# Shaping a nanobody against a scavenger receptor protein

The target is scavenger receptor cysteine-rich type 1 M130 from Paramuricea clavata, possibly just one domain of it. Every structure and binding outcome here is computed; none has been measured.

Target sequence: MKTIYDNERAQDSRRSPRVGQSRFAILGDSMLKQINARRIQQGMKHKIVVKTFPGAGIKEMNHYVKPTLLTAPNKLILHVGTNDLQRMTPDELLTHVQKLGESITRENGNIELVLSEIITRNDDKTLADKVNEYNKGLAQLCIERNWCLIRHNNIDVNHLNNYGLHLNKQGTSVLAKNIKQFLNRN

Starting nanobody: QVQLVESGGGPVEAGGSLRLSCAASGRTFDTLAFAWFRQAPGKEREFLSVLGWNGKLLSIADSVKGRFTMSRDPAKITVYLQMNGLKPEDTAVYYCAAMRDLTIIRGLTESSFDDWGQGTQVTVSS

Predicted complex (target, then binder):
Amino acid sequence: MKTIYDNERAQDSRRSPRVGQSRFAILGDSMLKQINARRIQQGMKHKIVVKTFPGAGIKEMNHYVKPTLLTAPNKLILHVGTNDLQRMTPDELLTHVQKLGESITRENGNIELVLSEIITRNDDKTLADKVNEYNKGLAQLCIERNWCLIRHNNIDVNHLNNYGLHLNKQGTSVLAKNIKQFLNRN
Amino acid sequence: QVQLVESGGGPVEAGGSLRLSCAASGRTFDTLAFAWFRQAPGKEREFLSVLGWNGKLLSIADSVKGRFTMSRDPAKITVYLQMNGLKPEDTAVYYCAAMRDLTIIRGLTESSFDDWGQGTQVTVSS
């Protein structure tokens, strides 16, 4: 816990939000590594914190989210699940996501939970199919639980680097824009 | 685009029942969910129920829970709203809506739905 959490850069995390400002936290695995909180924050009066936990899956995120929850952000965006599909089915992952989301919302009634779809991939056909199945189920879960969902259906294989898992520069820009679009409308 | 056509509205006496239909056509394979909304005169459009593309009821508004049910015909892309125990307060235009290619889902509000029908009037007399 200490090593991974302490080593992640949190842009603007050192500043306490001013009275009347909303605070938005964006937590996820290495897919978020190139996301620039200052650029997302540009043009809005809300404070943005991005925390990246390389290699994290859903079980690790259950622990990693707790320090952020203690800061009582107004919105919490979670981007996790890519690392889990090697080890579990989409349905198993959805069950874990549901349990985590219910725990967060039950214990933190003033936090708006926002889930983020995991990104398509081109390095393994079986895993790509699992991503598609998971994202379809995630959309239905979010509708059923009345949770917000940021979709990334505008990110395709042309947005991935040569290895077919991580985003290239254009893909990172699209991911950031999807997140910013959500935050500007709330 | 999905084209949605509502039917089955009309006058009904209080305590009565009515079944609304919504026929879907066009690119229905992209549809994640279908919903019913209503709008009473002078009021904002109100969410009622949402059904997943696979026929699962995903949510229903507390204001109509126990009186309204939503379903679909498994053989065709037609969704239904069965309304029982109707009250004058249920008088409204009822709309069918479809959710598809969205970057953002923001709960069960109008902005989460991409395609809308023309609406069908339900008038409940006392």
């Amino acid at each position: 816990m200490k090593t991974i959490y302490d080593n992640e850069r949190a842009q603007d995390s050192r500043r306490s939000p001013r009275v009347g400002q909303s605070r938005f936290a964006i937590l996820g695995d290495s897919m978020l590594k190139q996301i620039n909180a200052r650029r997302i924050q540009q043009g809005m009066k809300h404070k943005i914190v991005v925390k990246t936990f390389p290699g994290a899956g859903i079980k690790e995120m259950n622990h990693y989210v707790k320090p952020t929850l203690l800061t009582a952000p107004n919105k919490l965006i979670l981007h996790v699940g890519t690392n889990d599909l090697q080890r579990m089915t989409p349905d198993e992952l959805l069950t874990h996501v549901q349990k985590l989301g219910e725990s967060i919302t039950r214990e933190n009634g003033n936090i708006e939970l926002v889930l983020s779809e995991i990104i398509t991939r081109n390095d393994d056909k079986t895993l790509a199919d699992k991503v598609n199945e998971y994202n379809k189920g995630l959309a239905q879960l979010c509708i059923e639980r009345n949770w917000c969902l940021i979709r990334h259906n505008n990110i395709d294989v042309n947005h991935l680097n040569n290895y077919g898992l991580h985003l290239n520069k254009q893909g990172t820009s699209v991911l950031a824009k999807n997140i910013k679009q959500f935050l500007n409308r709330n | 685009q999905v084209q949605l056509v509502e039917s089955g509205g009309g006058p009904v006496e209080a305590g009565g029942s009515l079944r609304l239909s919504c026929a879907a056509s066009g690119r229905t394979f992209d549809t994640l969910a279908f919903a019913w909304f209503r709008q009473a005169p002078g009021k904002e459009r109100e969410f009622l129920s949402v059904l997943g593309w696979n026929g699962k009821l995903l949510s229903i508004a507390d204001s109509v829970k126990g009186r309204f049910t939503m379903s679909r015909d498994p053989a065709k892309i037609t969704v239904y709203l069965q309304m029982n125990g109707l009250k004058p307060e249920d008088t409204a235009v009822y709309y069918c809506a479809a959710m598809r290619d969205l970057t953002i889902i923001r709960g069960l509000t109008e902005s989460s739905f991409d395609d809308w029908g023309q609406g069908t009037q339900v008038t409940v007399s006392s």

Numbering is sequential along each chain, without an antibody scheme. The binder's CDR2 lies against a target helix: Val50 and Leu58 meet Ile143, Leu58 also reaches Gln140 and Glu144, and Lys56 forms a salt bridge with Glu144.

In CDR3, Met99 and Ile105 also cover Ile143. Thr103 and Ile105 pair backbones with target Arg151 and Leu149, Asp101 hydrogen-bonds to Asn153, and Ile104 and Arg106 rest against Phe182. Each step mutates the working design, the best so far, and is compared with it.

## Step 1: L32F/T103I/I105G

L32F/T103I/I105G is predicted to be severely damaging, and no reliable pose emerges. Glycine removes the side chain that Ile105 sets against target Ala139, Ile143 and Leu149. That is a plausible cause, although the other mutations may contribute.

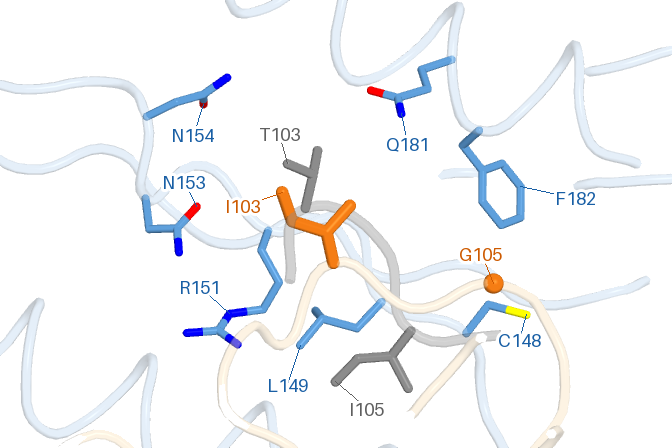
T103I and I105G on the earlier pose near target Leu149 and Arg151, with old side chains gray, new ones orange and target residues blue. Here and below, any dashes link polar atoms that lie close in one sampled model; some don't hold up in repeat predictions, and the text doesn't count them.

## Step 2: G52K/R100Q/L108F

G52K/R100Q/L108F scores far below the working design, without a convincing complex. Binder Gly52 and Leu108 only graze target Gln140 and Ile143, and Arg100 has no stable partner. Larger residues at 52 or 108 may crowd the helix.

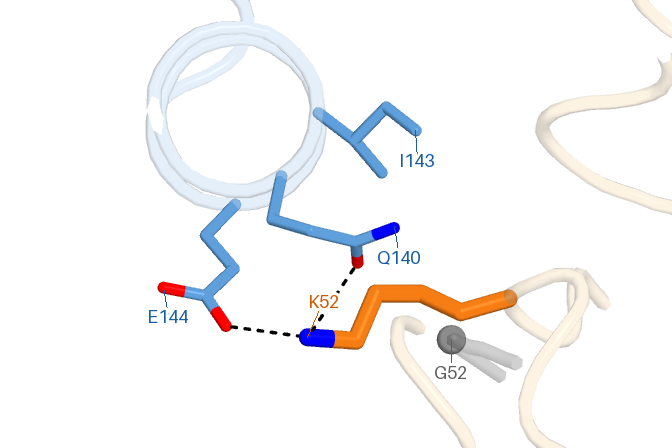
G52K beside target Gln140, Ile143 and Glu144.

## Step 3: I105L/R106K/G107S

With I105L/R106K/G107S, predicted affinity is lower. The binder shifts: Leu105 keeps target Ile143 but loses Ala139 and Leu149, while Lys106 leaves Phe182 for Glu112 and Asn146. Ser107, like glycine, skims Asn146. Binder Leu102 gains Ile143, which seems poor compensation for lost hydrogen bonds to Leu149, Arg151 and Asn153.

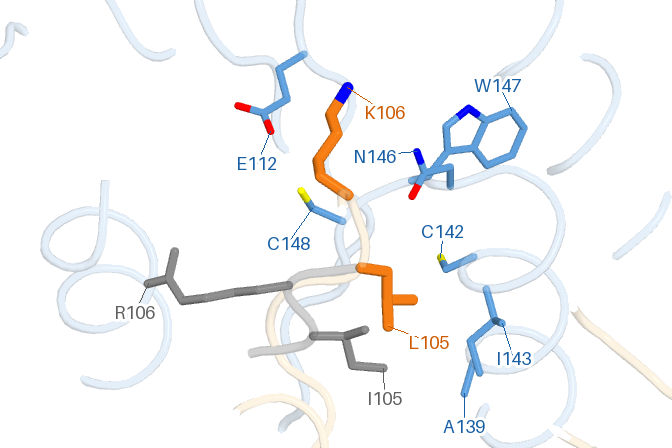
I105L and R106K near target Ile143, Glu112 and Asn146, with the old binder laid onto the new pose.

## Step 4: L32N

The modelled interface deteriorates sharply with L32N, leaving no dependable pose. Leu32, in CDR1, only brushes target Ala139, Gln140 and Arg151, so its contacts hardly explain this. Its hydrophobic side chain may support the binder's loops in a way polar asparagine cannot.

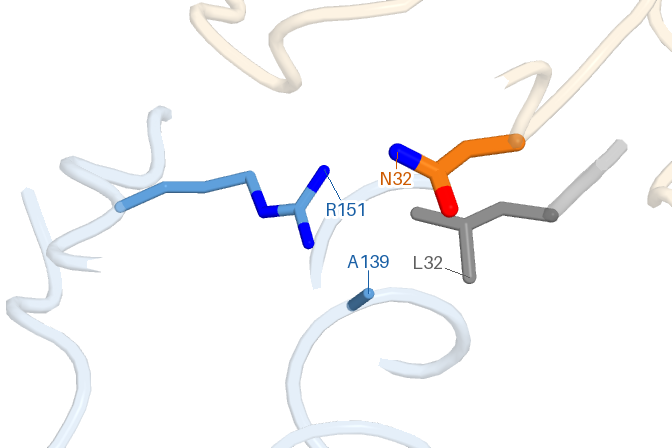
L32N beside target Ala139 and Arg151.

## Step 5: L58I/L102I/T103S

L58I/L102I/T103S is predicted to be very damaging, and the binder cannot be placed reliably. These conservative swaps alter Leu58 on the target helix and two CDR3 residues beside target Arg151. This step cannot separate their effects.

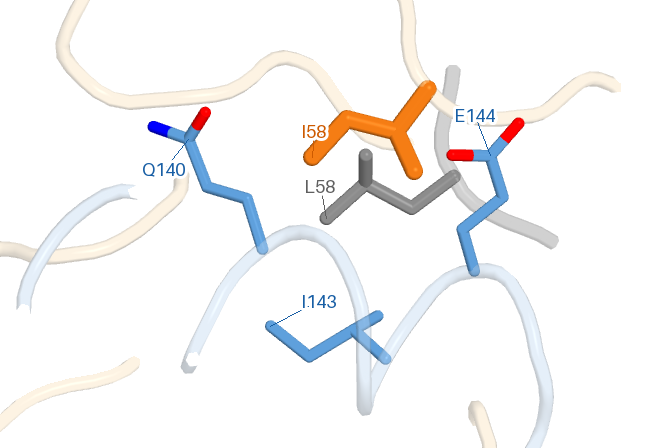
L58I against target Gln140, Ile143 and Glu144.

## Step 6: K56I

K56I scores below the working design. Isoleucine cannot replace the salt bridge to target Glu144 and finds no lasting contact, suggesting that the charge matters. CDR3 also adjusts: Thr103 loses its backbone pairing with target Arg151, while Asp101 bonds to that residue and Leu102 meets Asn153.

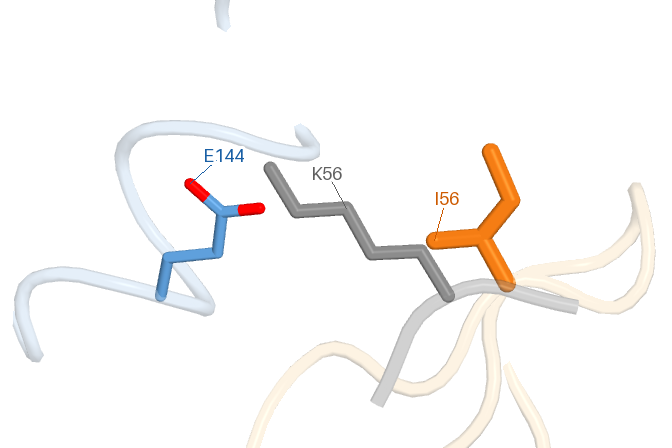
K56I opposite target Glu144.

## Step 7: T31I/D101E/T103G

Predicted affinity is much lower for T31I/D101E/T103G, which has no trustworthy pose. Binder Thr31 has no regular partner, but Asp101 and Thr103 bond to target Asn153 and Arg151. A longer acid and a flexible glycine could unsettle this stretch.

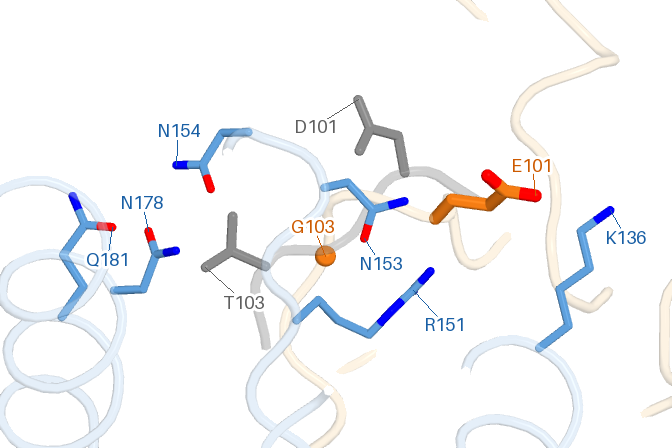
T103G and D101E near target Arg151, Asn153 and Asn154.

## Step 8: N54L/R100H/D101N

N54L/R100H/D101N is predicted to be tolerated, with no clear gain, so it is not kept. Binder position 54 still grazes target Gln140. Asn101 loses the hydrogen bond to Asn153, while His100 gains a backbone bond to Arg151 and Ile105 also reaches Arg151. These changes may cancel.

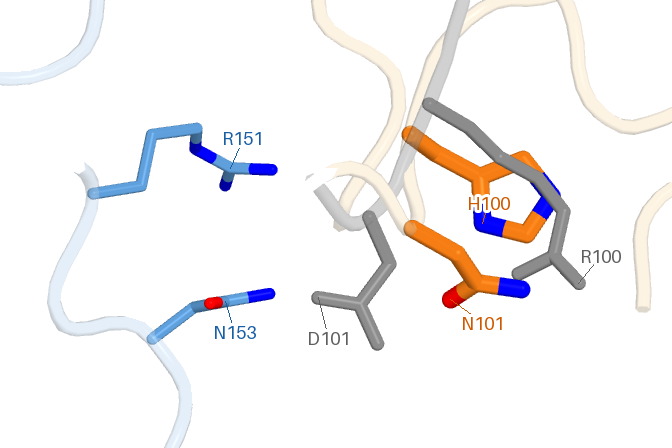
D101N and R100H beside target Arg151 and Asn153.

## Step 9: D101E/T103G/G107R

D101E/T103G/G107R scores far below the working design and yields no credible complex. Binder Gly107 lies lightly against target Asn146, where arginine adds bulk and charge. The recurrence of D101E/T103G from step 7 casts suspicion on that pair without isolating either member.

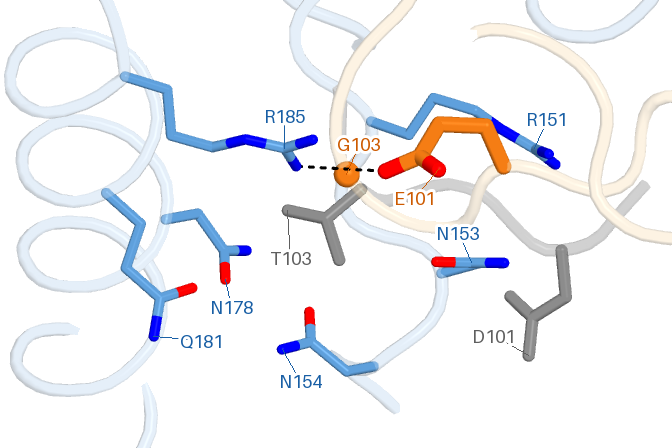
T103G and D101E with target Arg151, Asn153 and Asn178.

## Step 10: L58I/D101P/L108M

Under L58I/D101P/L108M the modelled interface deteriorates greatly, and the pose is unresolved. Proline cannot reproduce Asp101's side-chain chemistry near target Asn153, and it constrains the loop. Binder positions 58 and 108 both border target Ile143, offering other possible causes.

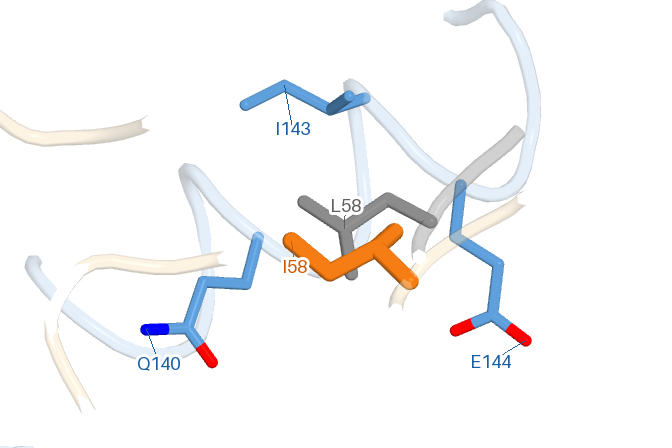
L58I facing target Gln140, Ile143 and Glu144.

## Step 11: W53Y

W53Y is predicted to be advantageous and joins the working design. Trp53 in CDR2 only skims target Gln140, whereas tyrosine settles against it. The smaller ring probably fits this helix surface more closely.

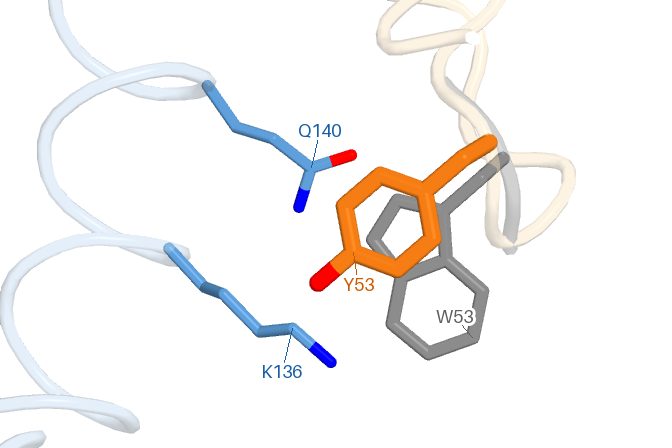
W53Y near target Lys136 and Gln140.

## Step 12: L58I

L58I alone is predicted to be severely damaging, with no reliable pose. Leu58 here rests on target Gln140 and Ile143. Isoleucine is equally hydrophobic but branches nearer the backbone, so shape appears decisive. This mutation could also account for steps 5 and 10.

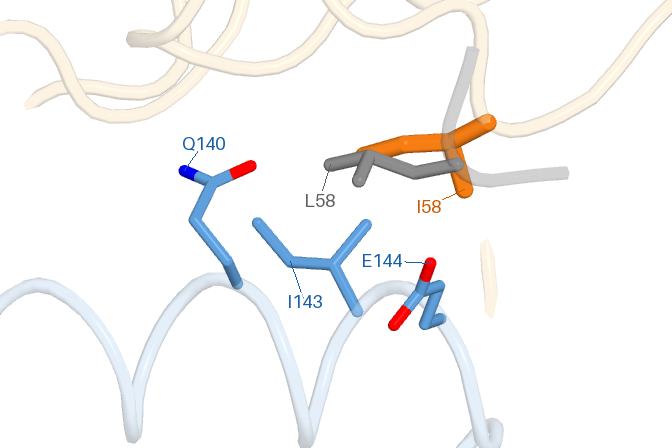
L58I alongside target Gln140, Ile143 and Glu144.

## Step 13: M99Y

M99Y lowers predicted affinity drastically, and no convincing complex forms. Slender, flexible Met99 lies against target Ile143. A rigid aromatic ring probably does not fit the same space.

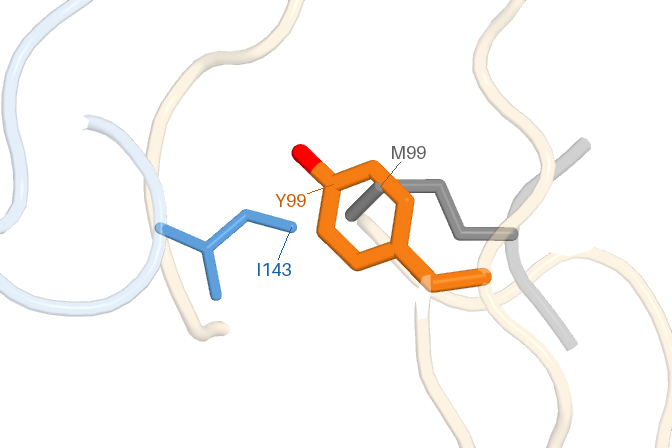
M99Y next to target Ile143.

## Step 14: T103R

The modelled interface improves with T103R, which is carried forward. In the working design, Thr103 by now only brushes target Arg151. Arginine restores the backbone pairing, hydrogen-bonds to Asn153 and lies against Asn154. Its long, polar side chain seems suited to reaching these amides.

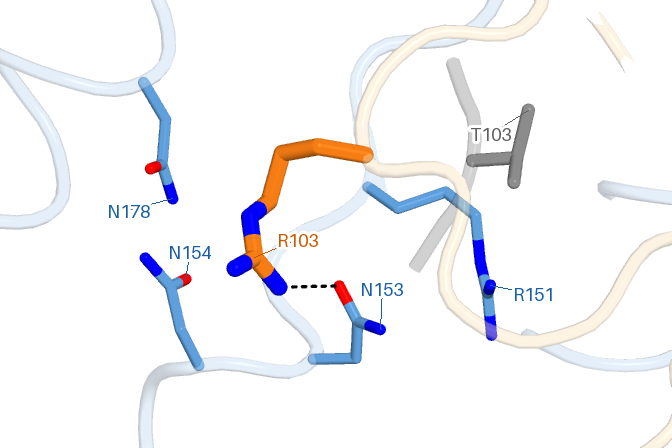
T103R near target Arg151, Asn153 and Asn154, with the old binder laid onto the new pose.

## Step 15: D101N/G107D/S112D

D101N/G107D/S112D scores far below the working design, with no dependable pose. Binder Asp101 grazes target Arg151 and Asn153, Gly107 skims Asn146, and Ser112 has no steady partner. Such faint contacts leave the result unexplained.

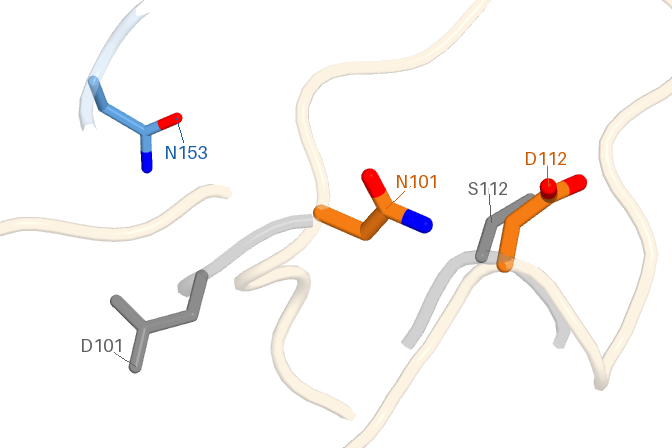
D101N and S112D on the earlier pose, with target Asn153.

## Step 16: M99L/D101N/L102A

Predicted affinity is higher with M99L/D101N/L102A, and all three are kept. Leu99 touches target Ile143 less than methionine does, but the backbone of Asn101 now bonds to Asn153. Ala102 preserves leucine's backbone bond to Arg151, and binder Leu32 gains contact with Lys136. The loop may seat better, though no single mutation can be credited.

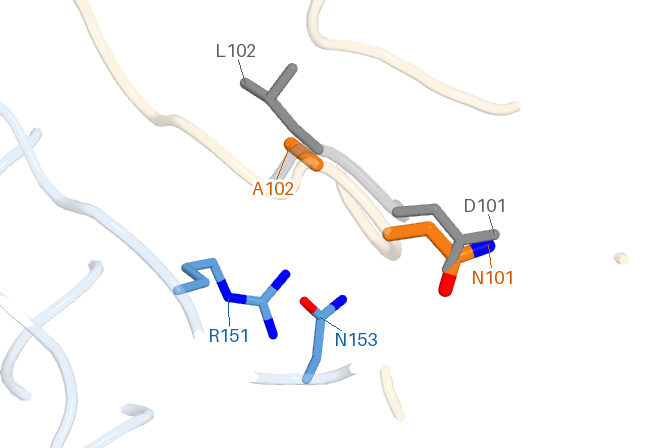
L102A and D101N beside target Arg151 and Asn153.

## Step 17: T31V/G107D/S112D

T31V/G107D/S112D is predicted to be advantageous and is adopted. Asp107 contacts target Thr3 and forms a salt bridge with Arg15, which glycine cannot do. Val31 brushes Lys136, and Asp112 remains unpartnered. Binder Phe47 gains target Ile4 and Leu58 regains Glu144, although binder Asp62 approaches the like-charged Glu8.

Both new aspartates also appear in step 15, so their effect seems to depend on the residues at 31, 99 or 102.

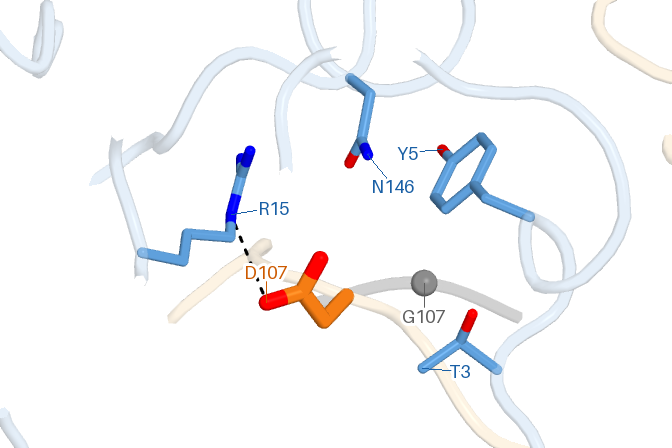
G107D near target Thr3 and Arg15, with the old binder laid onto the new pose.

## The resulting design

The best design overall carries T31V/W53Y/M99L/D101N/L102A/T103R/G107D/S112D. It scores far above the start, and its interface is predicted with confidence.

Final nanobody: QVQLVESGGGPVEAGGSLRLSCAASGRTFDVLAFAWFRQAPGKEREFLSVLGYNGKLLSIADSVKGRFTMSRDPAKITVYLQMNGLKPEDTAVYYCAALRNARIIRDLTESDFDDWGQGTQVTVSS

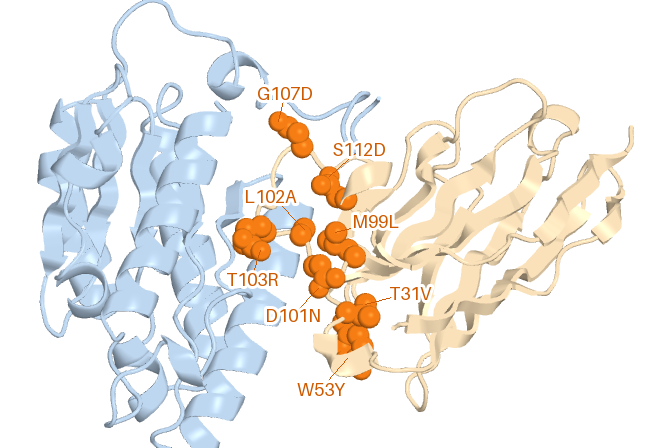
The final complex, with the target pale blue, the binder pale orange and side chains that differ from the start as orange spheres.

## What this target wants

Along the target helix bearing Gln140, Ile143 and Glu144, the predictions favor tyrosine at binder position 53, a positive lysine at 56 and leucine specifically at 58. Hydrophobic Leu32 is worth keeping nearby, and position 99 accommodates methionine or leucine.

Along target Leu149 to Asn154, they favor a CDR3 that offers backbone hydrogen bonds, with arginine at 103 and Ile105 covering Ala139, Ile143 and Leu149. Ile104 adds hydrophobic contact with Phe182. The final model also pairs binder Arg106 with target Glu112 and Asp107 with Arg15, while residues 108 to 111 lie along the target's N-terminus. Support for Asp107 comes only from a combination.

The predictions argue against L32N, K56I, L58I and M99Y, each damaging alone. Glycine at 103 or 105, glutamate or proline at 101, and lysine at 52 are also suspect, but appear only alongside other mutations.